Minibinder mutations against a betaproteobacterial cupin domain protein

An arginine at the very end of the chain marked one edge of the binding site on this target, a cupin domain-containing protein from Betaproteobacteria. The site also took in the loop leading up to that arginine, a strand edge and an N-terminal helix. The structures were predictions, and every effect on binding was computed from them rather than measured.

Target sequence: MDDYQAAFESRYAEGRPSFFAVTGPLPLTGRTDTVLAATPAMTVILKGYAESGENTLHAHTDEDHVFVVLQGEANFHGPHGELKTIGPLHGVMMPRGTFYRFRASPGQPLVMLRIGAAAVEGGNMFARIGIDGREMAGNSKENQHEEPVLSGEFFGPR

Starting 73-residue minibinder: MLLELLDVNFTMINNKFYIVFKFKYIDDDRDIFAAYENADPKEIRSFEDGKIYKVFYEKNGNYFDVYKIEKVK

In silico complex, binder last:
Amino acid sequence: MDDYQAAFESRYAEGRPSFFAVTGPLPLTGRTDTVLAATPAMTVILKGYAESGENTLHAHTDEDHVFVVLQGEANFHGPHGELKTIGPLHGVMMPRGTFYRFRASPGQPLVMLRIGAAAVEGGNMFARIGIDGREMAGNSKENQHEEPVLSGEFFGPR
Amino acid sequence: MLLELLDVNFTMINNKFYIVFKFKYIDDDRDIFAAYENADPKEIRSFEDGKIYKVFYEKNGNYFDVYKIEKVK
């Protein structure tokens, strides 16, 4: 997890605008997370999913976040079953403490913009819990895929 | 090989972190994706878009698996 935090810190804007293109490598299998921009209070991540998704119900205790689908479809579920399937140019707001999971629809890789905001002063934006209330790492076995093979393609502009 | 840098970013792939590059071939408009496993994310700040780098790589399907990269003097 130290490397994850360091990756976001490497993208921190330092008192000036940080312009970015919404672009990143696409997975052939597995998933990719590309950090586009960050501050200590906010992250912007381009997420690519080739086949599955976030397979286990989880909640972010210290973060509100948004997904905006840019390509493909995401099938979102809550603790009581299916919530909604959304496609390009549709989004969802996940307030702190909301349990969800999702899967990519078959076909094109799912590509989503993920924007997160710190919801708790002094908290940890990366903190997440499972349905049993126990802390979950973002790279838990339930969410891991086999080693991803990158497609060699990029999403987005040059 | 000498390649022009178009974009550089830090990408997390499962439990691994990579510096990922989009390069342009010097003599044409083709782009190529390259990935370089690196434990120090701050190194991305040392790369500048538009600069030419000497890239040492092995081809891995549709992308370059970089093992060394040098600034052109």
């Amino acid at each position: 997890m130290d490397d994850y935090q360091a990756a976001f810190e490497s993208r921190y804007a330092e008192g000036r605008p940080s312009f970015f293109a919404v672009t990143g490598p696409l997975p052939l299998t597995g998933r990719t997370d590309t950090v586009l921009a960050a501050t200590p209070a906010m992250t912007v991540i381009l997420k690519g999913y080739a086949e599955s998704g976030e397979n286990t119900l989880h909640a972010h205790t210290d973060e509100d976040h948004v997904f905006v689908v840019l390509q493909g479809e995401a099938n979102f579920h809550g603790p009581h079953g299916e919530l909604k399937t959304i496609g390009p140019l549709h989004g969802v707001m996940m307030p702190r403490g909301t349990f969800y999971r999702f899967r990519a629809s078959p076909g094109q890789p799912l590509v989503m913009l993920r924007i997160g905001a710190a919801a708790v002063e002094g908290g940890n934006m990366f903190a997440r819990i499972g349905i049993d209330g126990r802390e979950m790492a973002g790279n838990s076995k339930e969410n891991q895929h086999e080693e991803p093979v990158l497609s060699g393609e990029f999403f987005g502009p040059r | 090989m000498l390649l022009e840098l178009l974009d550089v970013n830090f990408t997390m792939i499962n439990n691994k972190f990579y510096i990922v590059f989009k390069f342009k071939y010097i003599d044409d408009d083709r782009d190529i994706f390259a990935a370089y496993e690196n434990a120090d994310p701050k190194e991305i700040r040392s790369f500048e878009d538009g600069k030419i780098y000497k890239v040492f790589y092995e081809k891995n399907g549709n992308y370059f698996d970089v093992y060394k990269i040098e600034k052109v003097k």

In the starting model, the binder's first strand paired with target D33 and V35, while its helix lay beside the target's N-terminal region. Each trial was compared with the parent sequence, meaning the best design up to that point, and only improvements were carried forward.

As a result of L6->V + K42->L, predicted affinity held. On the binder's first strand, the shorter valine lost the leucine's contact with target R158. In the binder's helix, L42 only grazed target S10, where the lysine had made no lasting contact.

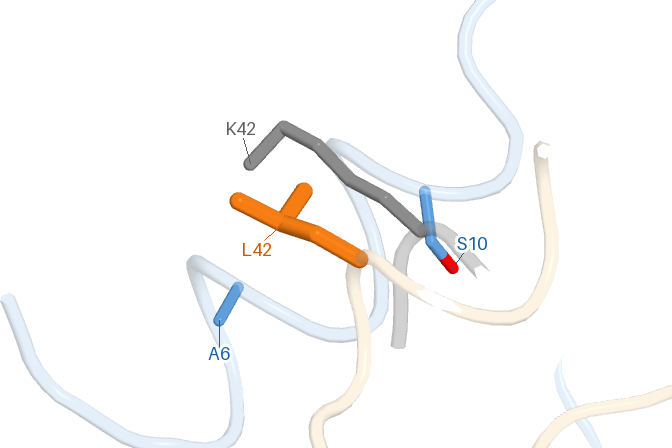
K42->L near target A6 and S10, with the old side chain gray, the new one orange and target residues blue. Only one of the repeated predictions is pictured each time, with dashes for its possible hydrogen bonds; the discussion ignores those that don't recur across predictions.

When I13->S + F21->D was introduced, the modelled complex was weaker, and the binder could not be placed reliably. Binder I13 had nestled against target T32, P148 and L150, while F21, on the second strand, had only brushed target F154. Replacing these hydrophobic residues with polar ones may have harmed the interface, the binder's fold or both.

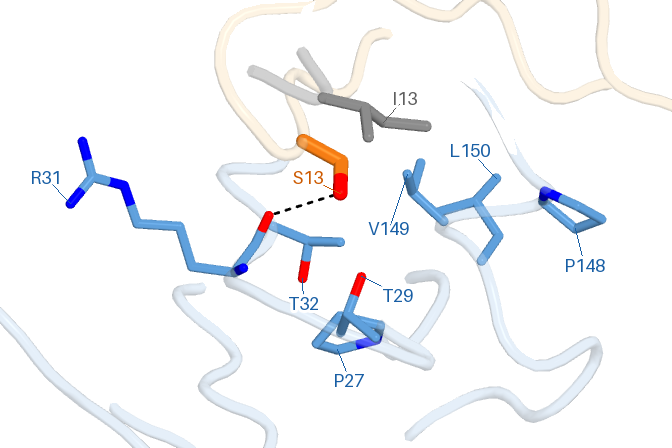
I13->S with target T32, P148 and L150.

What the F10->Y + N15->H variant did to predicted binding was essentially nothing. Tyrosine kept the phenylalanine's contact with target A7 and its backbone hydrogen bond to target V35, so the added hydroxyl seemed to offer little. Binder loop residue 15 traded target N139 for N143.

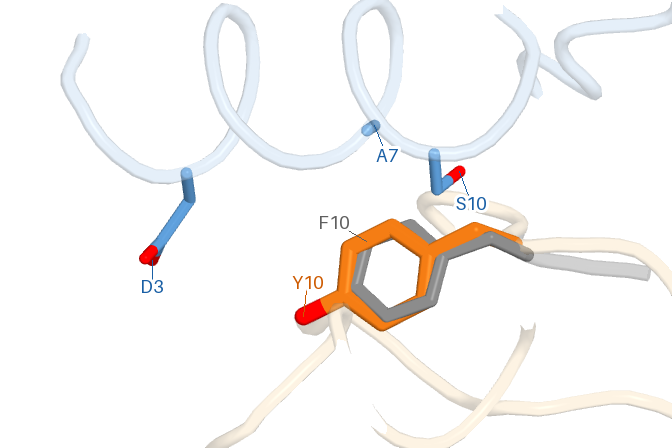
F10->Y with target D3, A7 and S10.

With N14->R, computed affinity stayed about the same. The binder's loop asparagine had rested against target P148, whereas arginine reached target Q144 and hydrogen bonded to the backbone of N143. Binder L6 and N62 lost their contacts with target R158 and S151, which may have offset the gain.

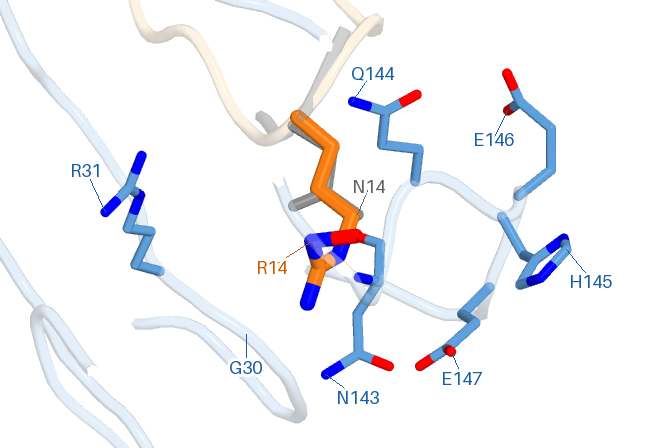
N14->R with target N143, Q144 and H145.

When Y18->K + F33->W was introduced, the predicted complex was no different in strength. Binder position 18 had no persistent target contact in either form. On the third strand, F33 had covered target P25, L150, G152 and F154. Tryptophan kept F154 and reached target T23 but left the rest, so the larger ring brought no evident advantage.

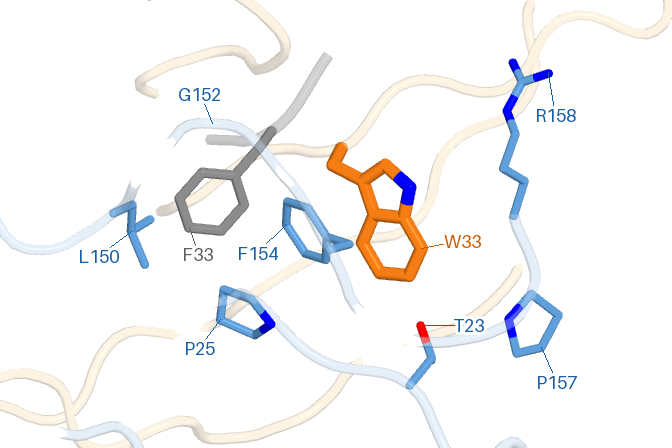
F33->W with target T23, P25, L150 and F154.

The N62->Q + Y63->W variant did essentially nothing to modelled binding. The binder's loop glutamine gave up a hydrogen bond to the backbone of target S151. On the fifth strand, tryptophan spread from target L150 onto G152 and F154, but binder L6, V20 and K22 lost their contacts, suggesting an exchange with no net benefit.

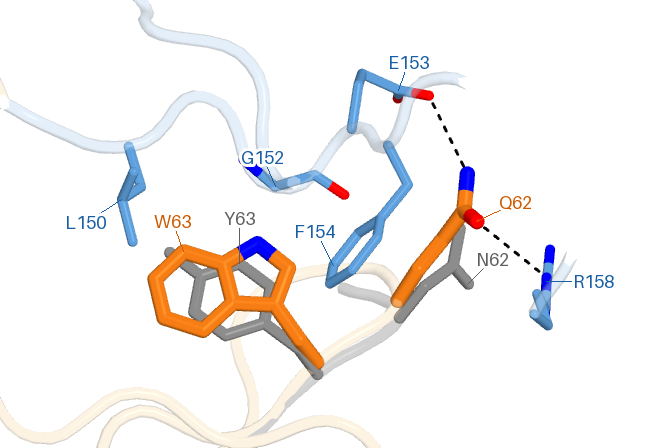
N62->Q + Y63->W with target L150, G152 and F154, the old binder overlaid on the new pose.

As a result of K22->R + F33->V, predicted affinity increased, and this became the parent sequence. On the binder's second strand, lysine had lain against target F154. Arginine kept that contact, added target R158 and hydrogen bonded to the backbone of P157. Valine retained target G152 and F154 while releasing P25 and L150. Arginine's flat, hydrogen-donating tip plausibly suited the target's tail, although the two mutations could not be credited separately.

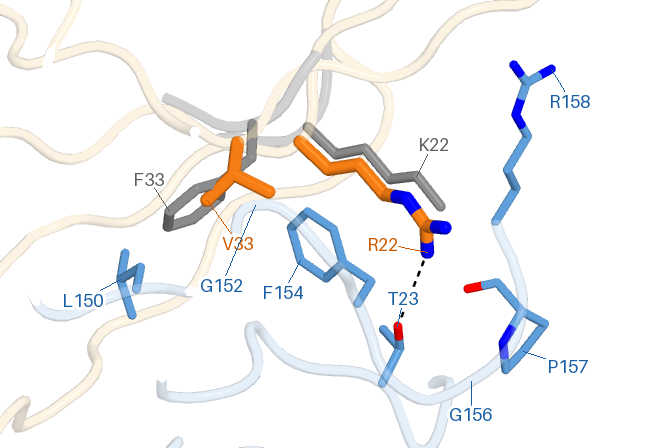
K22->R + F33->V with target G152, F154, P157 and R158.

When F10->A was introduced, the computed complex was tighter, and the mutation was carried forward. Alanine preserved the backbone bond to target V35 but lost the ring's contact with target A7. Binder M12 now reached target D3 and A7, and binder N9 met target P25, though contacts with target R11, R31 and T32 were lost. Removing the ring probably let the strand settle more comfortably beside the target's helix.

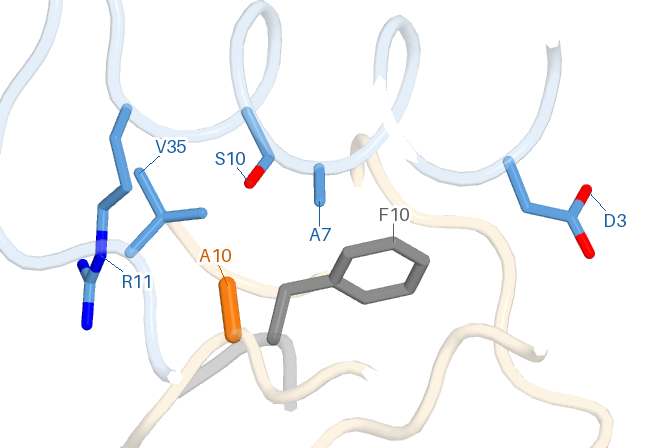
F10->A with target A7, S10 and V35.

What the N14->K variant did to predicted binding was very little. Lysine left target P148 and merely brushed target E142. As with arginine earlier, a long positive side chain in this binder loop brought no apparent benefit.

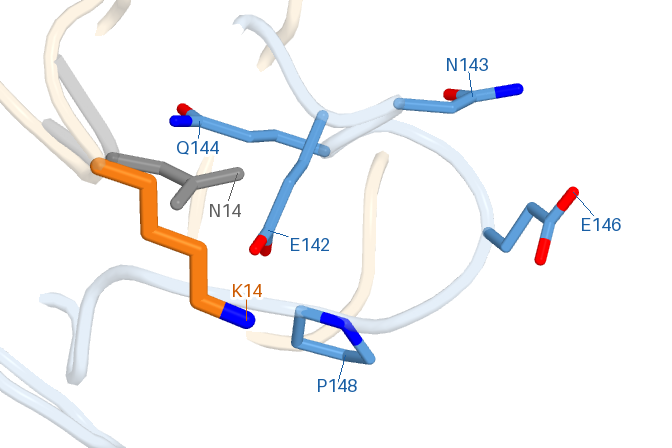
N14->K with target E142 and P148.

As a result of L6->F + Y63->W, modelled affinity decreased. Phenylalanine still touched target R158, and tryptophan added target P148 to the existing L150 contact, while binder R22 lost a hydrogen bond to the backbone of target G156. These changes did not clearly explain the decline, and the same tryptophan had been tolerated in an earlier pairing.

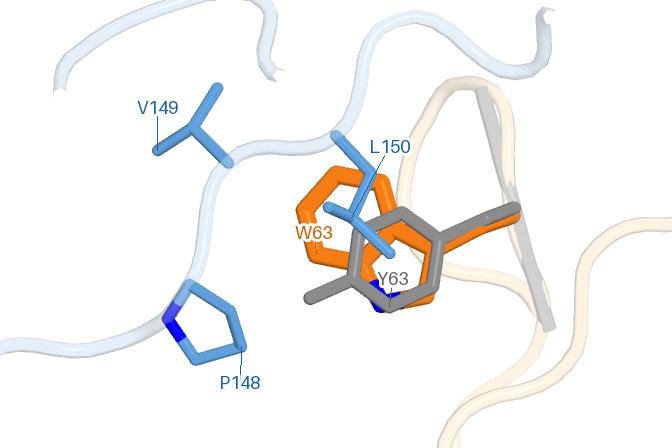
Y63->W with target P148, V149 and L150.

When L6->M + R45->M was introduced, the predicted complex was weaker. From the binder's helix, R45 had hydrogen bonded to the backbone of target E9, S10 and Y12. Methionine could not supply those bonds and only skimmed S10. At the other end of the site, M6 lost touch with target R158 and binder D29 lost its salt bridge to it, so either region could have been responsible.

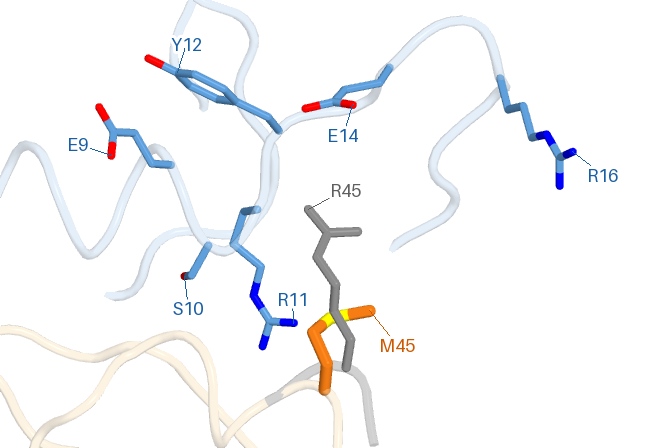
R45->M with target E9, S10, Y12 and E14.

What the M12->F + F21->V variant did to computed binding was reduce it. Like methionine, F12 touched target D3, Y4 and A7 and paired with the backbone of D33. V21 lost a faint contact with target F154, and binder N9 and D29 lost contacts with target T34 and R158. The rigid ring may have fitted less well, or removing F21 may have disturbed the binder's sheet.

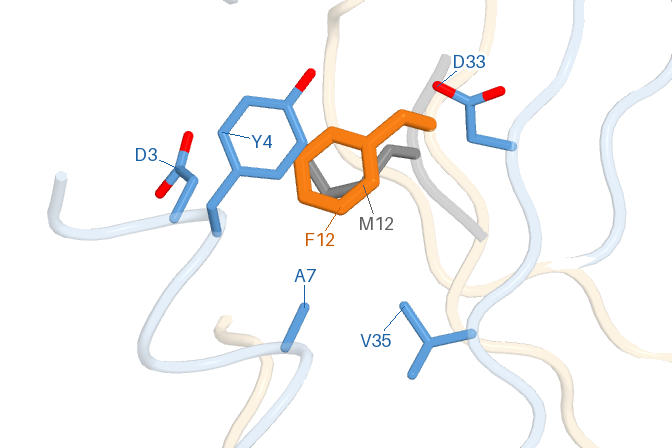
M12->F with target D3, Y4, A7 and D33.

As a result of A10->F + M12->E, predicted affinity fell sharply. The restored phenylalanine again met target A7, undoing the earlier favorable mutation. Glutamate kept target Y4 and the backbone pairing, but lost target D3 and A7 and placed a negative charge close to target D33. Repulsion probably added to the cost of the returning ring.

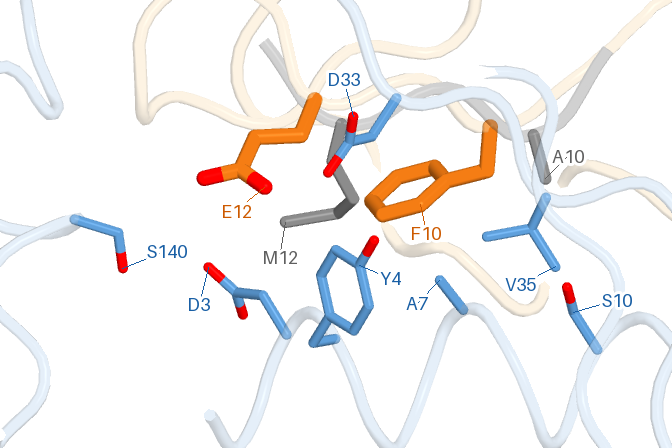
A10->F + M12->E with target D3, Y4, A7 and D33.

When R22->H + I44->H was introduced, the modelled complex was weaker. H22 kept target F154 but lost R158 and the backbone bonds to G156 and P157, presumably for lack of reach. Binder L6 and D29 also lost contacts with target R158. In the binder's helix, H44 stayed against target R11 and replaced isoleucine's nonpolar contact with target S10 by a hydrogen bond.

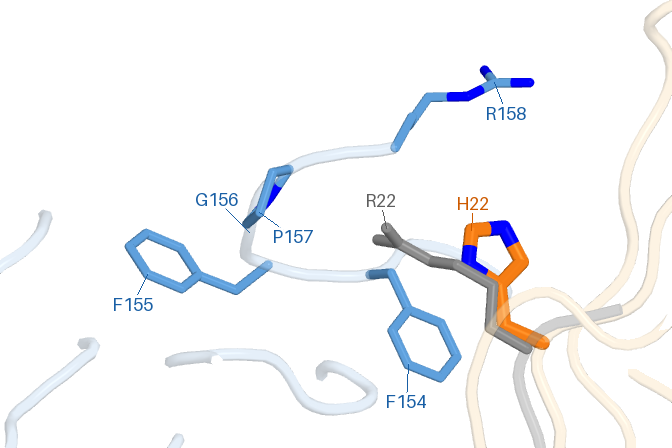
R22->H with target F154, G156, P157 and R158.

The D7->T + I44->Q variant left predicted binding essentially unchanged. On the binder's first strand, threonine exchanged a glancing contact with target T23 for one with R158. Glutamine hydrogen bonded to target S10 instead of leaning on S10 and R11. Position 44 thus seemed to tolerate a polar residue, which made R22->H the likelier cause of the previous decline.

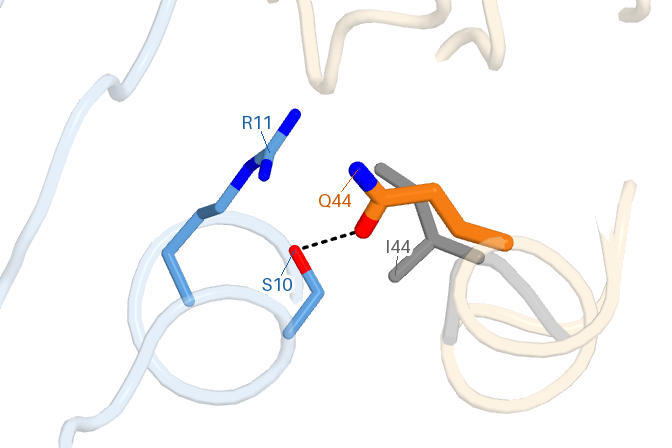
I44->Q with target S10 and R11.

As a result of R22->I + V33->W, computed affinity decreased. Isoleucine still lay against target F154 and R158, but its side chain could not hydrogen bond to the tail's backbone. Tryptophan added target P25, L150 and a bond to the backbone of G152. Since W33 had been tolerated in an earlier design, losing the arginine was the more plausible cause.

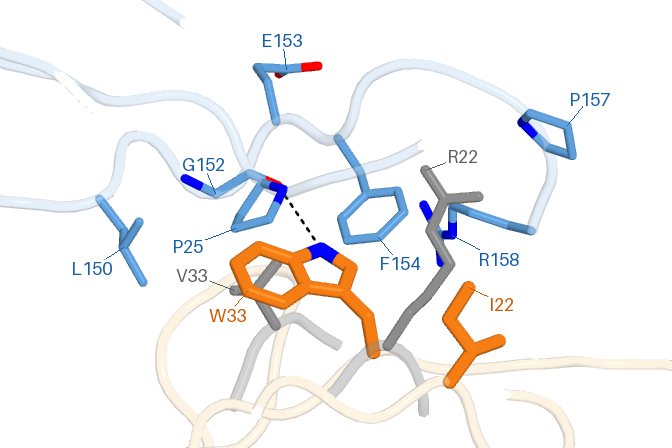
R22->I + V33->W with target P25, L150, F154 and R158.

When A35->W was introduced, the predicted complex was weaker. On the binder's third strand, alanine had scarcely reached target L150, whereas tryptophan pressed against both P148 and L150. Binder R22 also traded its bond to target G156 for one to T23. The contacts gave no clear reason for the decline, though the ring may have crowded the target's loop.

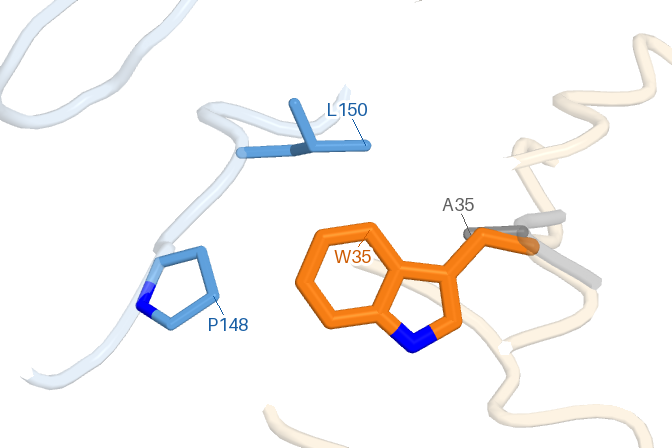
A35->W with target P148 and L150.

What the V8->D variant did to modelled binding was next to nothing. This residue on the binder's first strand hydrogen bonded to target R11 through its backbone, which aspartate could do as well as valine. The new negative charge formed no salt bridge with that arginine.

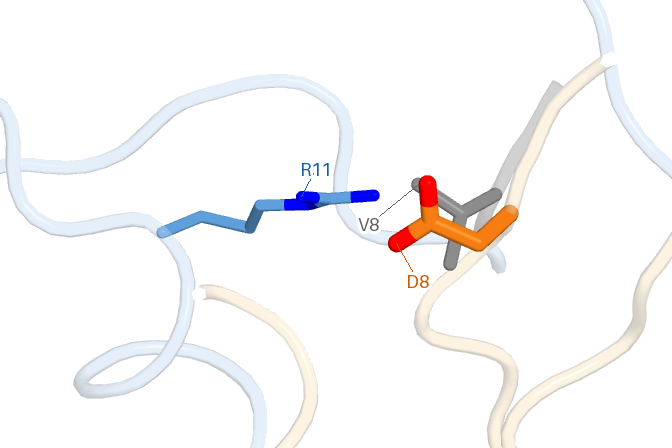
V8->D with target R11.

As a result of N9->H + N15->G, predicted affinity increased, and both mutations were kept. On the binder's first strand, asparagine had touched target P25 and T34, whereas histidine lay against T23, T34 and F154. Glycine kept a hydrogen bond to target N139, made through its backbone, and binder N14 regained its backbone pairing with target R31. The ring may have filled the space better and glycine may have eased the turn, but neither was tested alone.

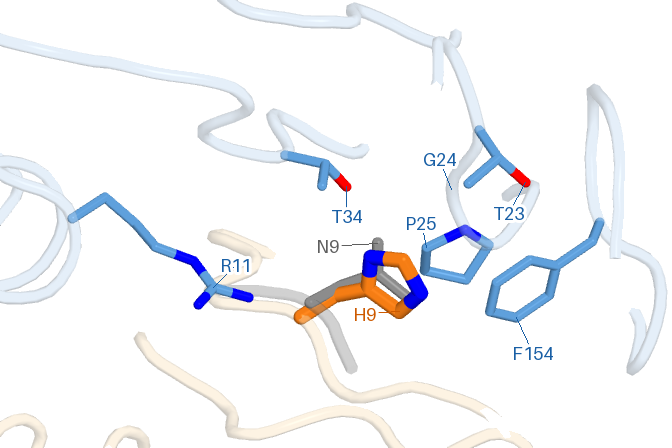
N9->H with target T23, P25, T34 and F154.

The best design overall carried N9->H + F10->A + N15->G + K22->R + F33->V. It was predicted to bind far better than the starting design, with a confidently modelled interface.

Final sequence: MLLELLDVHATMINGKFYIVFRFKYIDDDRDIVAAYENADPKEIRSFEDGKIYKVFYEKNGNYFDVYKIEKVK

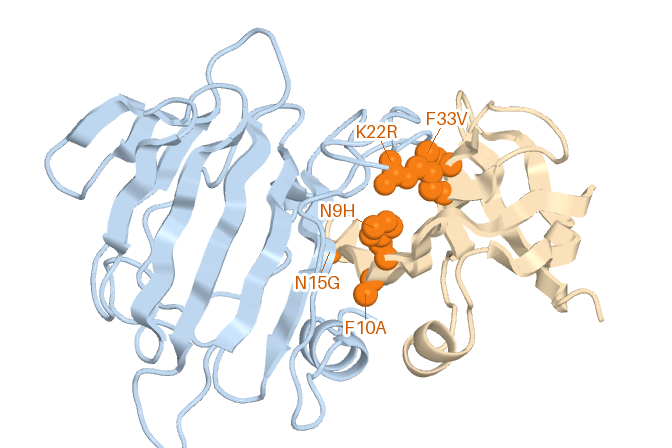
The whole final complex, with the target pale blue, the binder pale orange and the side chains changed from the start as orange spheres.

The predictions favored a binder whose first strand paired with target R31, D33 and V35. Along that strand, they favored a small residue at position 10, a flexible nonpolar methionine at 12 against target D3, Y4 and A7, and a hydrophobic isoleucine at 13 against target T32 and L150. Histidine at 9 and glycine at 15 were favored as a pair.

At the target's tail, the models preferred binder R22, lying against F154 and R158 and hydrogen bonding to the backbone, together with a compact V33. Binder D29 and D31 supplied negative charge for target R158, and binder Y63 covered target P148 and L150. At the other end, binder R45 offered hydrogen bonds to the target's backbone and a salt bridge to E14.

The predictions argued against bulky rings at binder positions 10 and 35. With less certainty, because the mutations came in pairs, they also disfavored an acid at 12 near target D33, a small polar residue at 13, and the replacement of F21, R22 or R45. Larger side chains often touched more of the target without improving computed binding.